Sequential Replacements in a Three-Helix Minibinder Against a Thermotogales Reverse Transcriptase-Like Protein

The target was a reverse transcriptase-like protein from Thermotogales, of which the sequence used may be a single domain. All structures and all effects on binding described here were computed, and none was measured. Each mutant was compared with the baseline, meaning the best design up to that point.

Target sequence: MEDISGYKICDVYTDGSFRDGIVGSGVVIKCSEVIEEFAFSIKSEVLSVHRNVSGEIYAVMYAVFYASKKGINKIRIFHDYSGLANWISGEWKTKTELTKLYKAFLEHYMNYVDIEFIQVQAHKGNQLNNLADKLAKKALEGEFHAPYFEDFLTQLEMFK

Starting design, a 64-residue minibinder: QNLEKLLSEEDKALIREYFEKSRNGEKISRDLARRIREAVRRIRREGKTEALHEYIKKNFGPLQ

This is the structural model for those sequences.
């Protein structure tokens, strides 16, 4: 089975979900004809403040981490929540511990991976955006596929 | 500029061990993950978070 290692540019589709204190994240990474799918969840009362937005924040951070680990030079992140870009550009202030972590983590990886945010209109849903949504919801049901996840969480601790 | 001098050599060695293993695709043992977590939390409590972030930024790229 082919993987995404070493591609120059990939498209990333992310979404988040939330139910009963569980935050779900869905990630789809497409590099040319190769597609990788990820789903994971995190239990945390702190993350409940942002509900499903927390799930998308974690999905983006995981996608950047994974792309970096696979040697990808550029990712284009297709999202429907402008806060993901606005917290990085500074148009929105980071006021919670999660959004401060998000900004710090992405600013670190932006030195090594070119990151472009592309906002998708809700009524123009892409098949891969829909897949990311489905993965985020499946994560709430216990589906889990996230290579290097403990490594990812350990790296997040270094930026808190 | 020399913020990394605020970090002990023991802490730097531990962080370096972590990134080297992560870069090589090695599984991060529960013991190593715990030791990193404990060190990072202590560095934060000591007010040295900026030193940690600068050390990481200067010395460790995206798994390169």
């Amino acid at each position: 089975m082919e993987d995404i290692s070493g591609y120059k540019i990939c498209d990333v589709y992310t979404d988040g979900s939330f139910r009963d204190g569980i935050v779900g994240s869905g990630v789809v990474i497409k590099c040319s004809e190769v597609i990788e799918e990820f789903a994971f969840s995190i239990k945390s009362e702190v993350l409940s403040v942002h509900r499903n937005v927390s799930g998308e924040i974690y999905a983006v951070m995981y996608a950047v981490f994974y792309a970096s680990k696979k040697g990808i030079n550029k990712i284009r992140i297709f999202h429907d929540y402008s806060g993901l870009a606005n917290w990085i550009s500074g148009e929105w202030k980071t006021k919670t511990e999660l959004t401060k972590l998000y900004k710090a983590f992405l600013e670190h990886y932006m030195n090594y991976v070119d990151i472009e945010f592309i906002q998708v209109q809700a009524h123009k849903g892409n098949q891969l955006n829909n897949l990311a949504d489905k993965l985020a919801k499946k994560a709430l049901e216990g589906e889990f596929h996230a290579p290097y996840f403990e490594d990812f969480l350990t790296q997040l601790e270094m930026f808190k | 500029q020399n913020l990394e001098k605020l970090l002990s050599e023991e802490d730097k060695a531990l962080i370096r061990e972590y990134f080297e293993k992560s870069r090589n695709g090695e599984k991060i043992s529960r013991d190593l993950a715990r030791r990193i977590r404990e060190a990072v939390r202590r560095i934060r409590r000591e007010g040295k978070t900026e030193a940690l972030h600068e050390y990481i930024k200067k010395n460790f790229g995206p798994l390169q």

The starting design was modelled as three helices lying mainly against the target helix that carries D151, T154, Q155 and M158. From binder helix 1, Y18 hydrogen-bonded to D151 and packed on T154, Q155 and M158, F19 packed on M158, and S22 hydrogen-bonded to K69 and D151. From helix 2, I36 covered T154 and M158, V40 covered M158, and R44 reached the backbone of E157 and K160. From helix 3, I56 packed on M158 and H53 on F159. Near the C-terminus, P62 rested on target Y112.

The first mutant combined I36E and P62K. I36 had packed on T154 and M158 from helix 2, and P62 on Y112 from the C-terminal loop. With both replacements tried, binding to the target was predicted to drop sharply, and the baseline was kept. The model settled on no reliable placement, so no new contacts could be read. A charged glutamate probably suits the greasy surface of M158 poorly, although the pair was not separated.

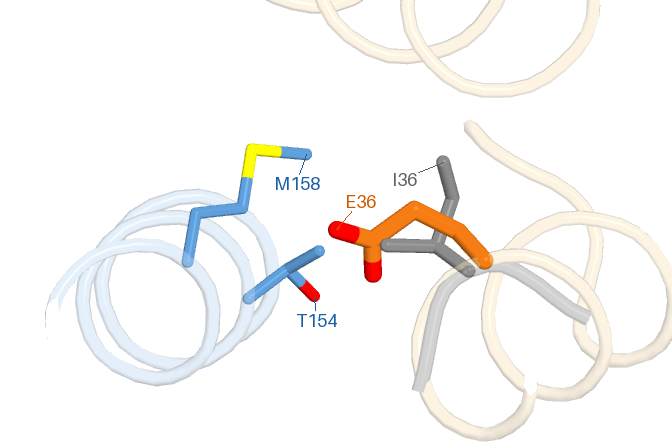
Binder I36E, old side chain gray and new one orange, with target T154 and M158 in blue. Only one of the repeated predictions is pictured each time, with dashes for its possible hydrogen bonds; the description keeps to bonds found in a majority of the models.

The second mutant carried K57P and L63I. K57, in helix 3, had only light contact with N111 and Y112, and L63, in the C-terminal loop, grazed S68, K69 and Q155. As a result of the two replacements, predicted affinity toward the target was lost, and the baseline stood. The pose was again unreliable. Proline tends to disrupt a helix, which may have mattered at position 57.

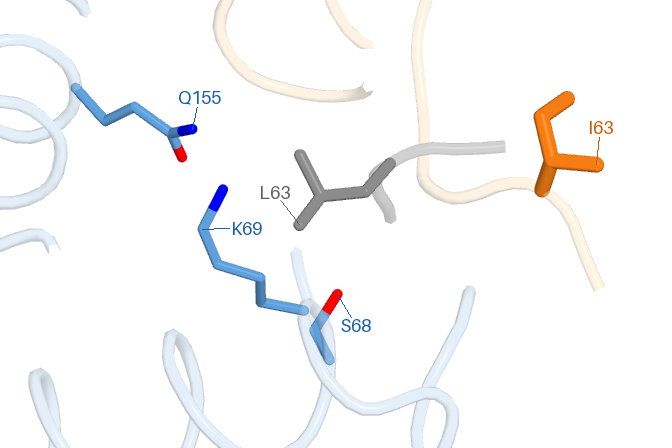
Binder L63I beside target S68, K69 and Q155.

L63I was then tested alone, removing the same light contacts with S68, K69 and Q155. The call for L63I was flat: predicted binding was about unchanged, and the replacement was not carried forward. I63 kept no steady contact, and P62 lost its packing on Y112. Since L63I cost little by itself, the previous loss more likely came from K57P or from the combination.

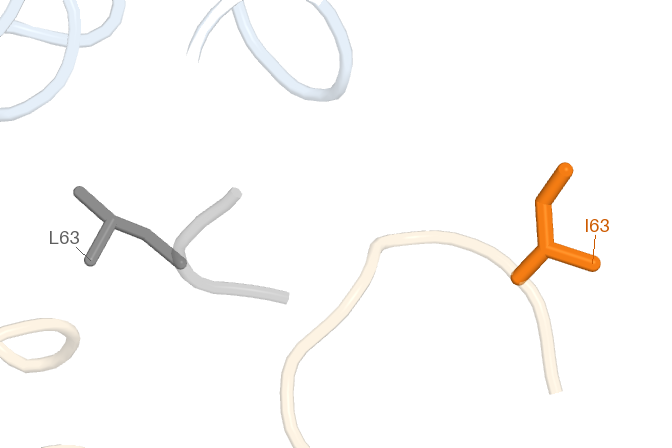
Binder L63I, with no target residue close enough to be drawn.

P62Y replaced the proline that packed on Y112 with a large aromatic residue. Tried on the baseline, it left binding to the target about steady, per the model, and the baseline was unchanged. Y62 made only loose contact with N111 and Y112, while S22 gained a hydrogen bond to Q155 and V40 packed on E157. The extra aromatic surface apparently found little to stack against.

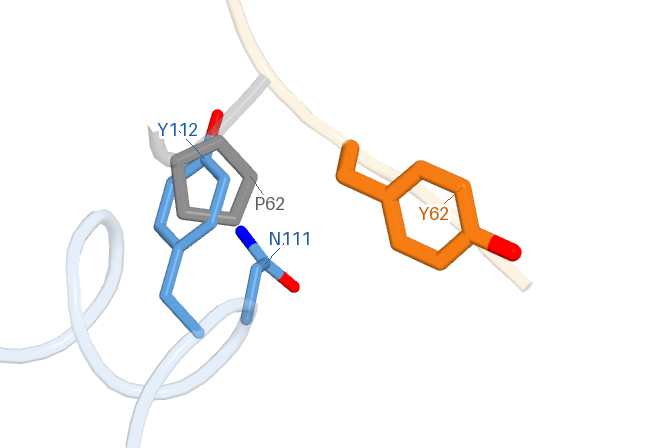
Binder P62Y near target N111 and Y112.

The next mutant paired F19K with P62I. F19 had packed on M158 from helix 1, and P62 on Y112. As a result, affinity toward the target was predicted to be neither gained nor lost, and neither replacement was kept. K19 still lay on M158 and added a hydrogen bond to Q155, whereas I62 had only slight contact with Y112. The long lysine chain may have stood in for part of the lost aromatic surface.

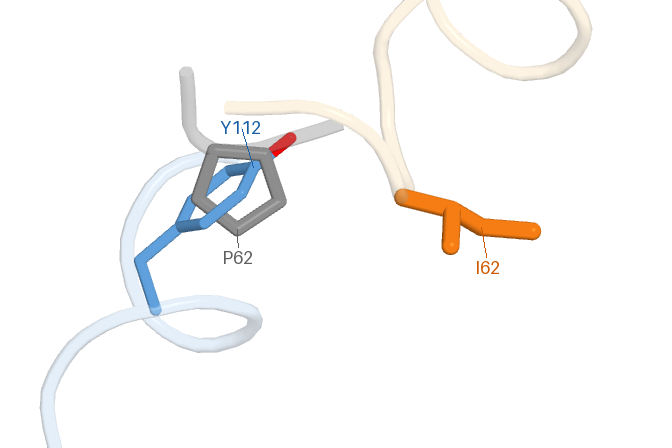
Binder P62I near target Y112.

R44K shortened the chemistry of a helix 2 arginine that had hydrogen-bonded to the backbone of E157 and K160 and packed on K160. For R44K, predicted binding was down, and R44 was retained. The new pose was too uncertain to give contacts. Lysine keeps the positive charge but has fewer hydrogen-bonding groups, which could explain the loss.

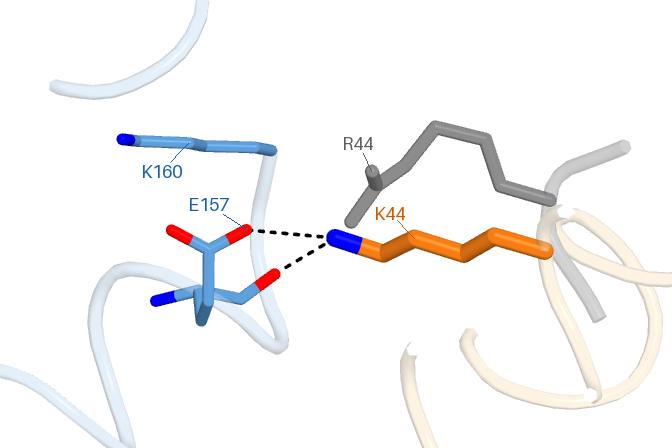
Binder R44K with target E157 and K160.

Y18R was added to R44K in the following mutant. Y18 had combined hydrogen bonds to D151 with packing on T154, Q155 and M158, and R44 had the contacts just described. With both tried together, binding to the target was predicted to drop by a large margin, and the baseline remained. No trustworthy pose emerged. The fall was steeper than for R44K alone, suggesting that arginine did not replace the aromatic ring of Y18.

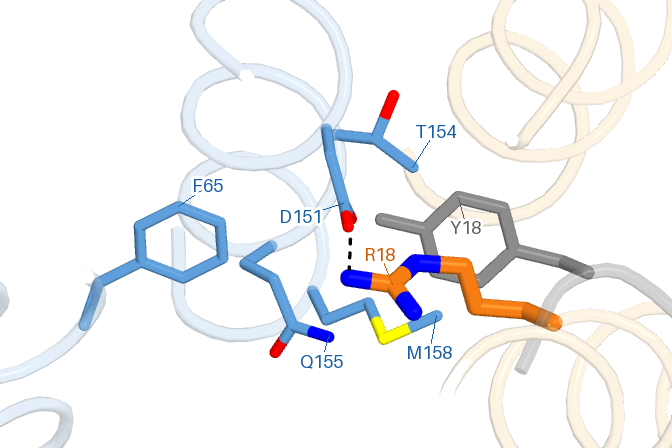
Binder Y18R with target F65, D151, T154, Q155 and M158.

S22G removed a helix 1 side chain that had hydrogen-bonded to K69 and D151; the backbone at this position also bonded to K69. As a result of S22G, predicted affinity toward the target was lost, and S22 stayed. The placement was unreliable. Glycine has no side chain to make those bonds and also loosens helices, and either effect could have contributed.

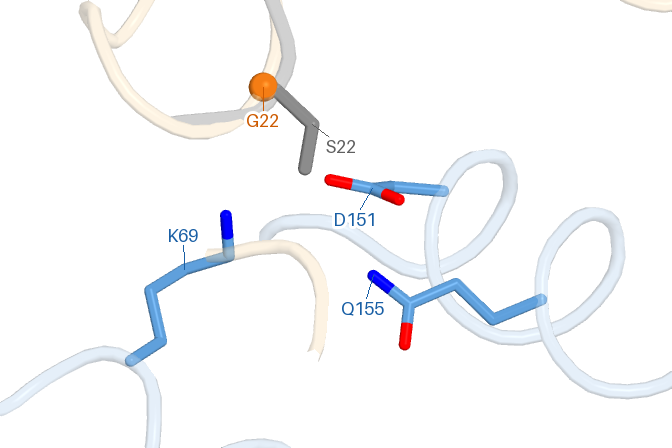
Binder S22G with target K69, D151 and Q155.

V40A trimmed a helix 2 residue that had packed on M158. For V40A, predicted binding was up by a large margin, and the mutant became the new baseline. A40 packed on both E157 and M158, R37 gained packing and a hydrogen bond to T154, and S22 gained a hydrogen bond to Q155. The smaller side chain may have let the helices sit closer.

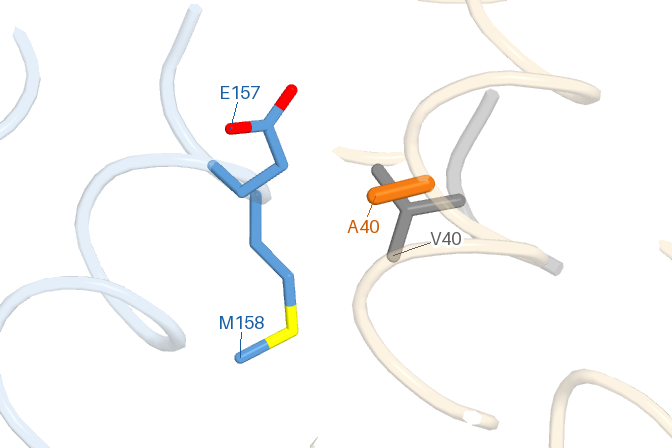
Binder V40A with target E157 and M158.

R41D, made on the V40A baseline, reversed the charge of a helix 2 residue that had packed on E157 and formed a salt bridge with it. Once tried, it was predicted to raise binding to the target, and it was carried forward. D41 now placed a like charge close to E157, and the new R37 and S22 bonds disappeared, while I15 packed on M158, Y18 on D151 and A33 on T154. The contacts do not clearly explain the gain, since losing a salt bridge would ordinarily be unfavorable.

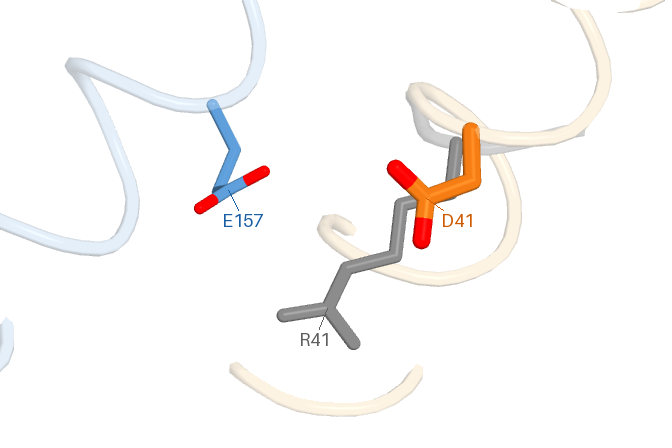
Binder R41D with target E157.

The next mutant joined S22F to I56V. S22 had hydrogen-bonded to K69 and D151, and I56 had packed on M158 and F159 from helix 3. As a result of the pair, affinity toward the target was predicted to be gained, and both replacements entered the baseline. F22 packed on F65, K69 and D151 while its backbone kept the bond to K69; V56 held the same contacts as I56. K27 and I28 also gained contacts with Y148, E150 and D151. The aromatic contact with F65 is a plausible source of the gain, though the two changes were not separated.

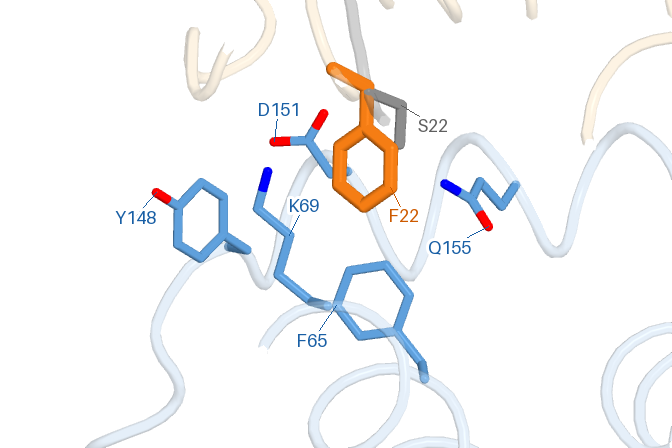
Binder S22F with target F65, K69, Y148, D151 and Q155.

V56I, restoring the earlier isoleucine, was combined with K57N. V56 had packed on M158 and F159, and K57 on H108 and F159. For this pair, predicted binding was about flat, and the baseline was unchanged. I56 kept its contacts, and N57 exchanged packing on F159 for a hydrogen bond to H108. The loss of a salt bridge between R44 and E157 may have offset that bond.

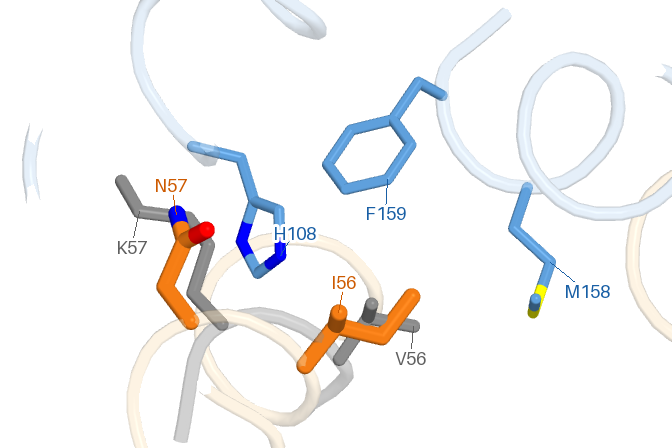
Binder K57N and V56I with target H108, M158 and F159.

V56I came next with I36V, a slight trimming of the helix 2 residue that packed on T154 and M158. With both tried, binding to the target was predicted to drop heavily, and neither was kept. V36 and I56 touched the same residues as their predecessors, so the direct contacts do not explain the size of the fall. As V56I had been tolerated alongside K57N, suspicion leans toward I36V.

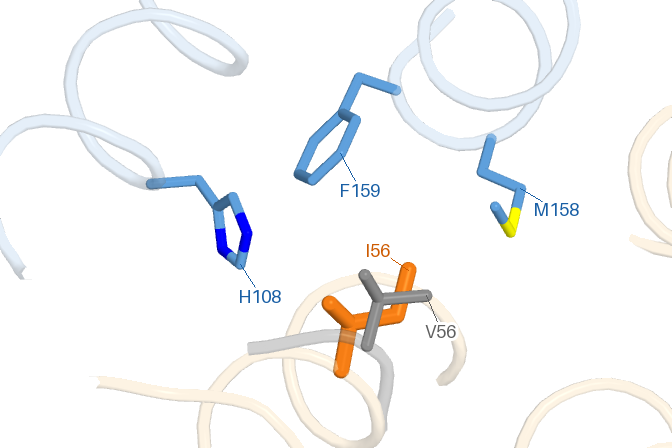
Binder V56I with target H108, M158 and F159.

G25D and K57N were then combined. G25, in the loop after helix 1, had lain loosely near K69 and Y148, and K57 had packed on H108 and F159. As a result, predicted affinity toward the target was gained, and both replacements joined the baseline. D25 formed a salt bridge with K69 and a hydrogen bond to Y148, and N57 hydrogen-bonded to H108. The opposite charges of D25 and K69 offer a likely reason, but G25D was not tested alone.

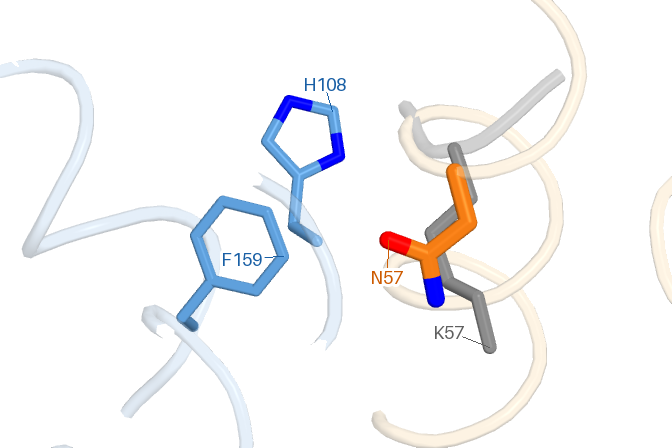
Binder K57N with target H108 and F159.

R37K and R44K were made together on this baseline, where R37 packed on E157 and R44 on K160. For the pair, predicted binding was about flat, and both arginines stayed. K37 still packed on E157, and K44 packed on K160 and formed a salt bridge with E97, while D25 lost its packing on Y148. The retained positive charges may account for the tolerance, which R44K had not shown in the starting design.

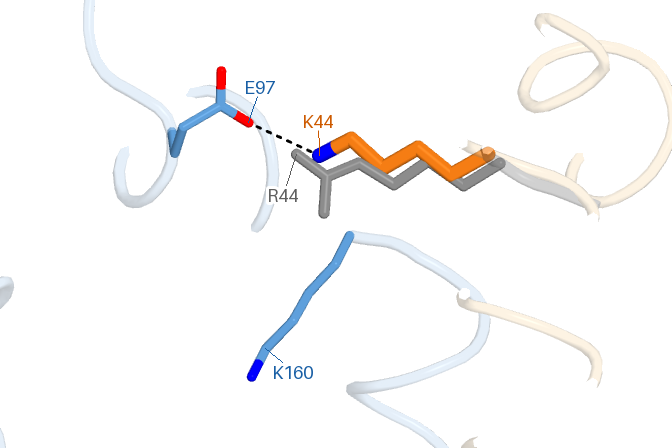
Binder R44K with target E97 and K160.

R37K was also made alone, again at a residue packing on E157. When tried, it left binding to the target about steady, per the model, and R37 was retained. K37 kept the same contact, consistent with either positive side chain suiting the acidic E157.

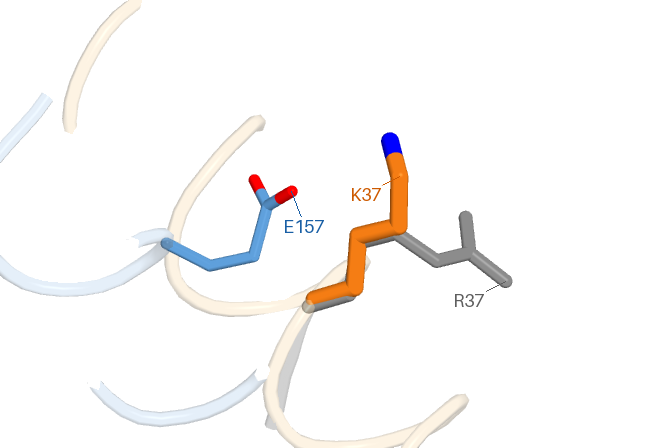
Binder R37K with target E157.

I36M and V56L formed the next mutant. I36 had packed on T154 and M158, and V56 on F159. As a result, affinity toward the target was predicted to be lost by a large margin, and the baseline was kept. M36 touched M158 but no longer T154, L56 packed on M158 and F159, and Y18 lost its hydrogen bond to Q155. The more flexible methionine may fill the space less well, although V56L could share the blame.

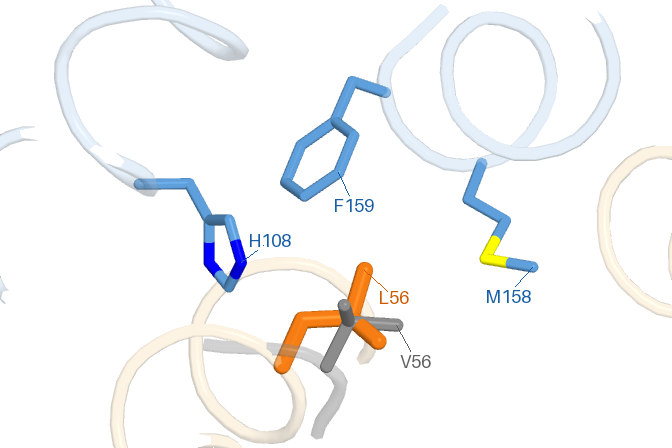
Binder V56L with target H108, M158 and F159.

A40H placed a larger, polar ring where A40 had packed on E157. For A40H, predicted binding was sharply down, and alanine stayed. H40 did hydrogen-bond to the backbone of E157 and K160, but I15 lost M158 and I28 lost D151. The added bulk probably disturbed the packing around it, outweighing the new bonds.

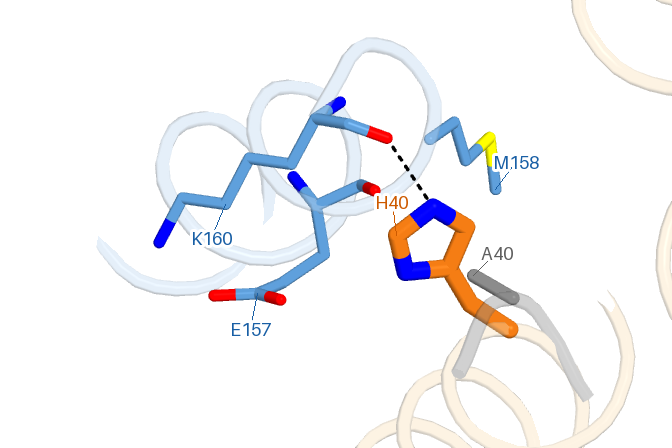
Binder A40H with target E157, M158 and K160.

The overall best design was therefore the G25D and K57N mutant, which also carried S22F, V40A, R41D and I56V. Its predicted binding was far better than that of the starting design.

Final design: QNLEKLLSEEDKALIREYFEKFRNDEKISRDLARRIREAADRIRREGKTEALHEYVNKNFGPLQ

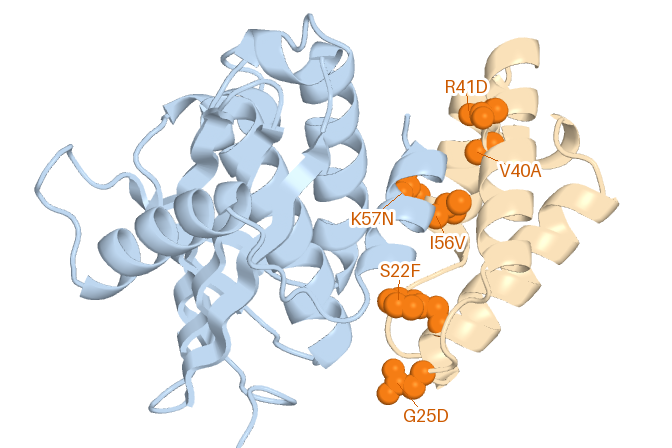
The whole final complex, target pale blue and binder pale orange, with side chains that differ from the start as orange spheres.

Taken together, the predictions favor a binder that covers the target's T154 to M158 stretch with a close-fitting, mostly nonpolar helix pair. Position 36 appears to want isoleucine: glutamate, valine and methionine all accompanied large predicted losses, though always beside a second change. Position 40 wants a small side chain, with alanine favored over valine and histidine. At position 18, tyrosine both packs and hydrogen-bonds to D151 and Q155, and arginine is best avoided, with the caution that it was tested only alongside R44K.

Around K69, the predictions favor an aromatic residue at position 22, where phenylalanine also reaches F65, and an acid at position 25, where aspartate pairs with K69; each came with a partner change. Glycine at 22 should be avoided. Asparagine at 57 can hydrogen-bond to H108, whereas proline there is a risk. Near E157, position 37 accepts arginine or lysine, and aspartate at 41 is favored for reasons the contacts leave open. Arginine at 44 is the safer choice, since lysine was costly in one background and tolerated in another. Positions 62 and 63 tolerated several nonpolar or aromatic side chains with little predicted change, so they offer less to gain.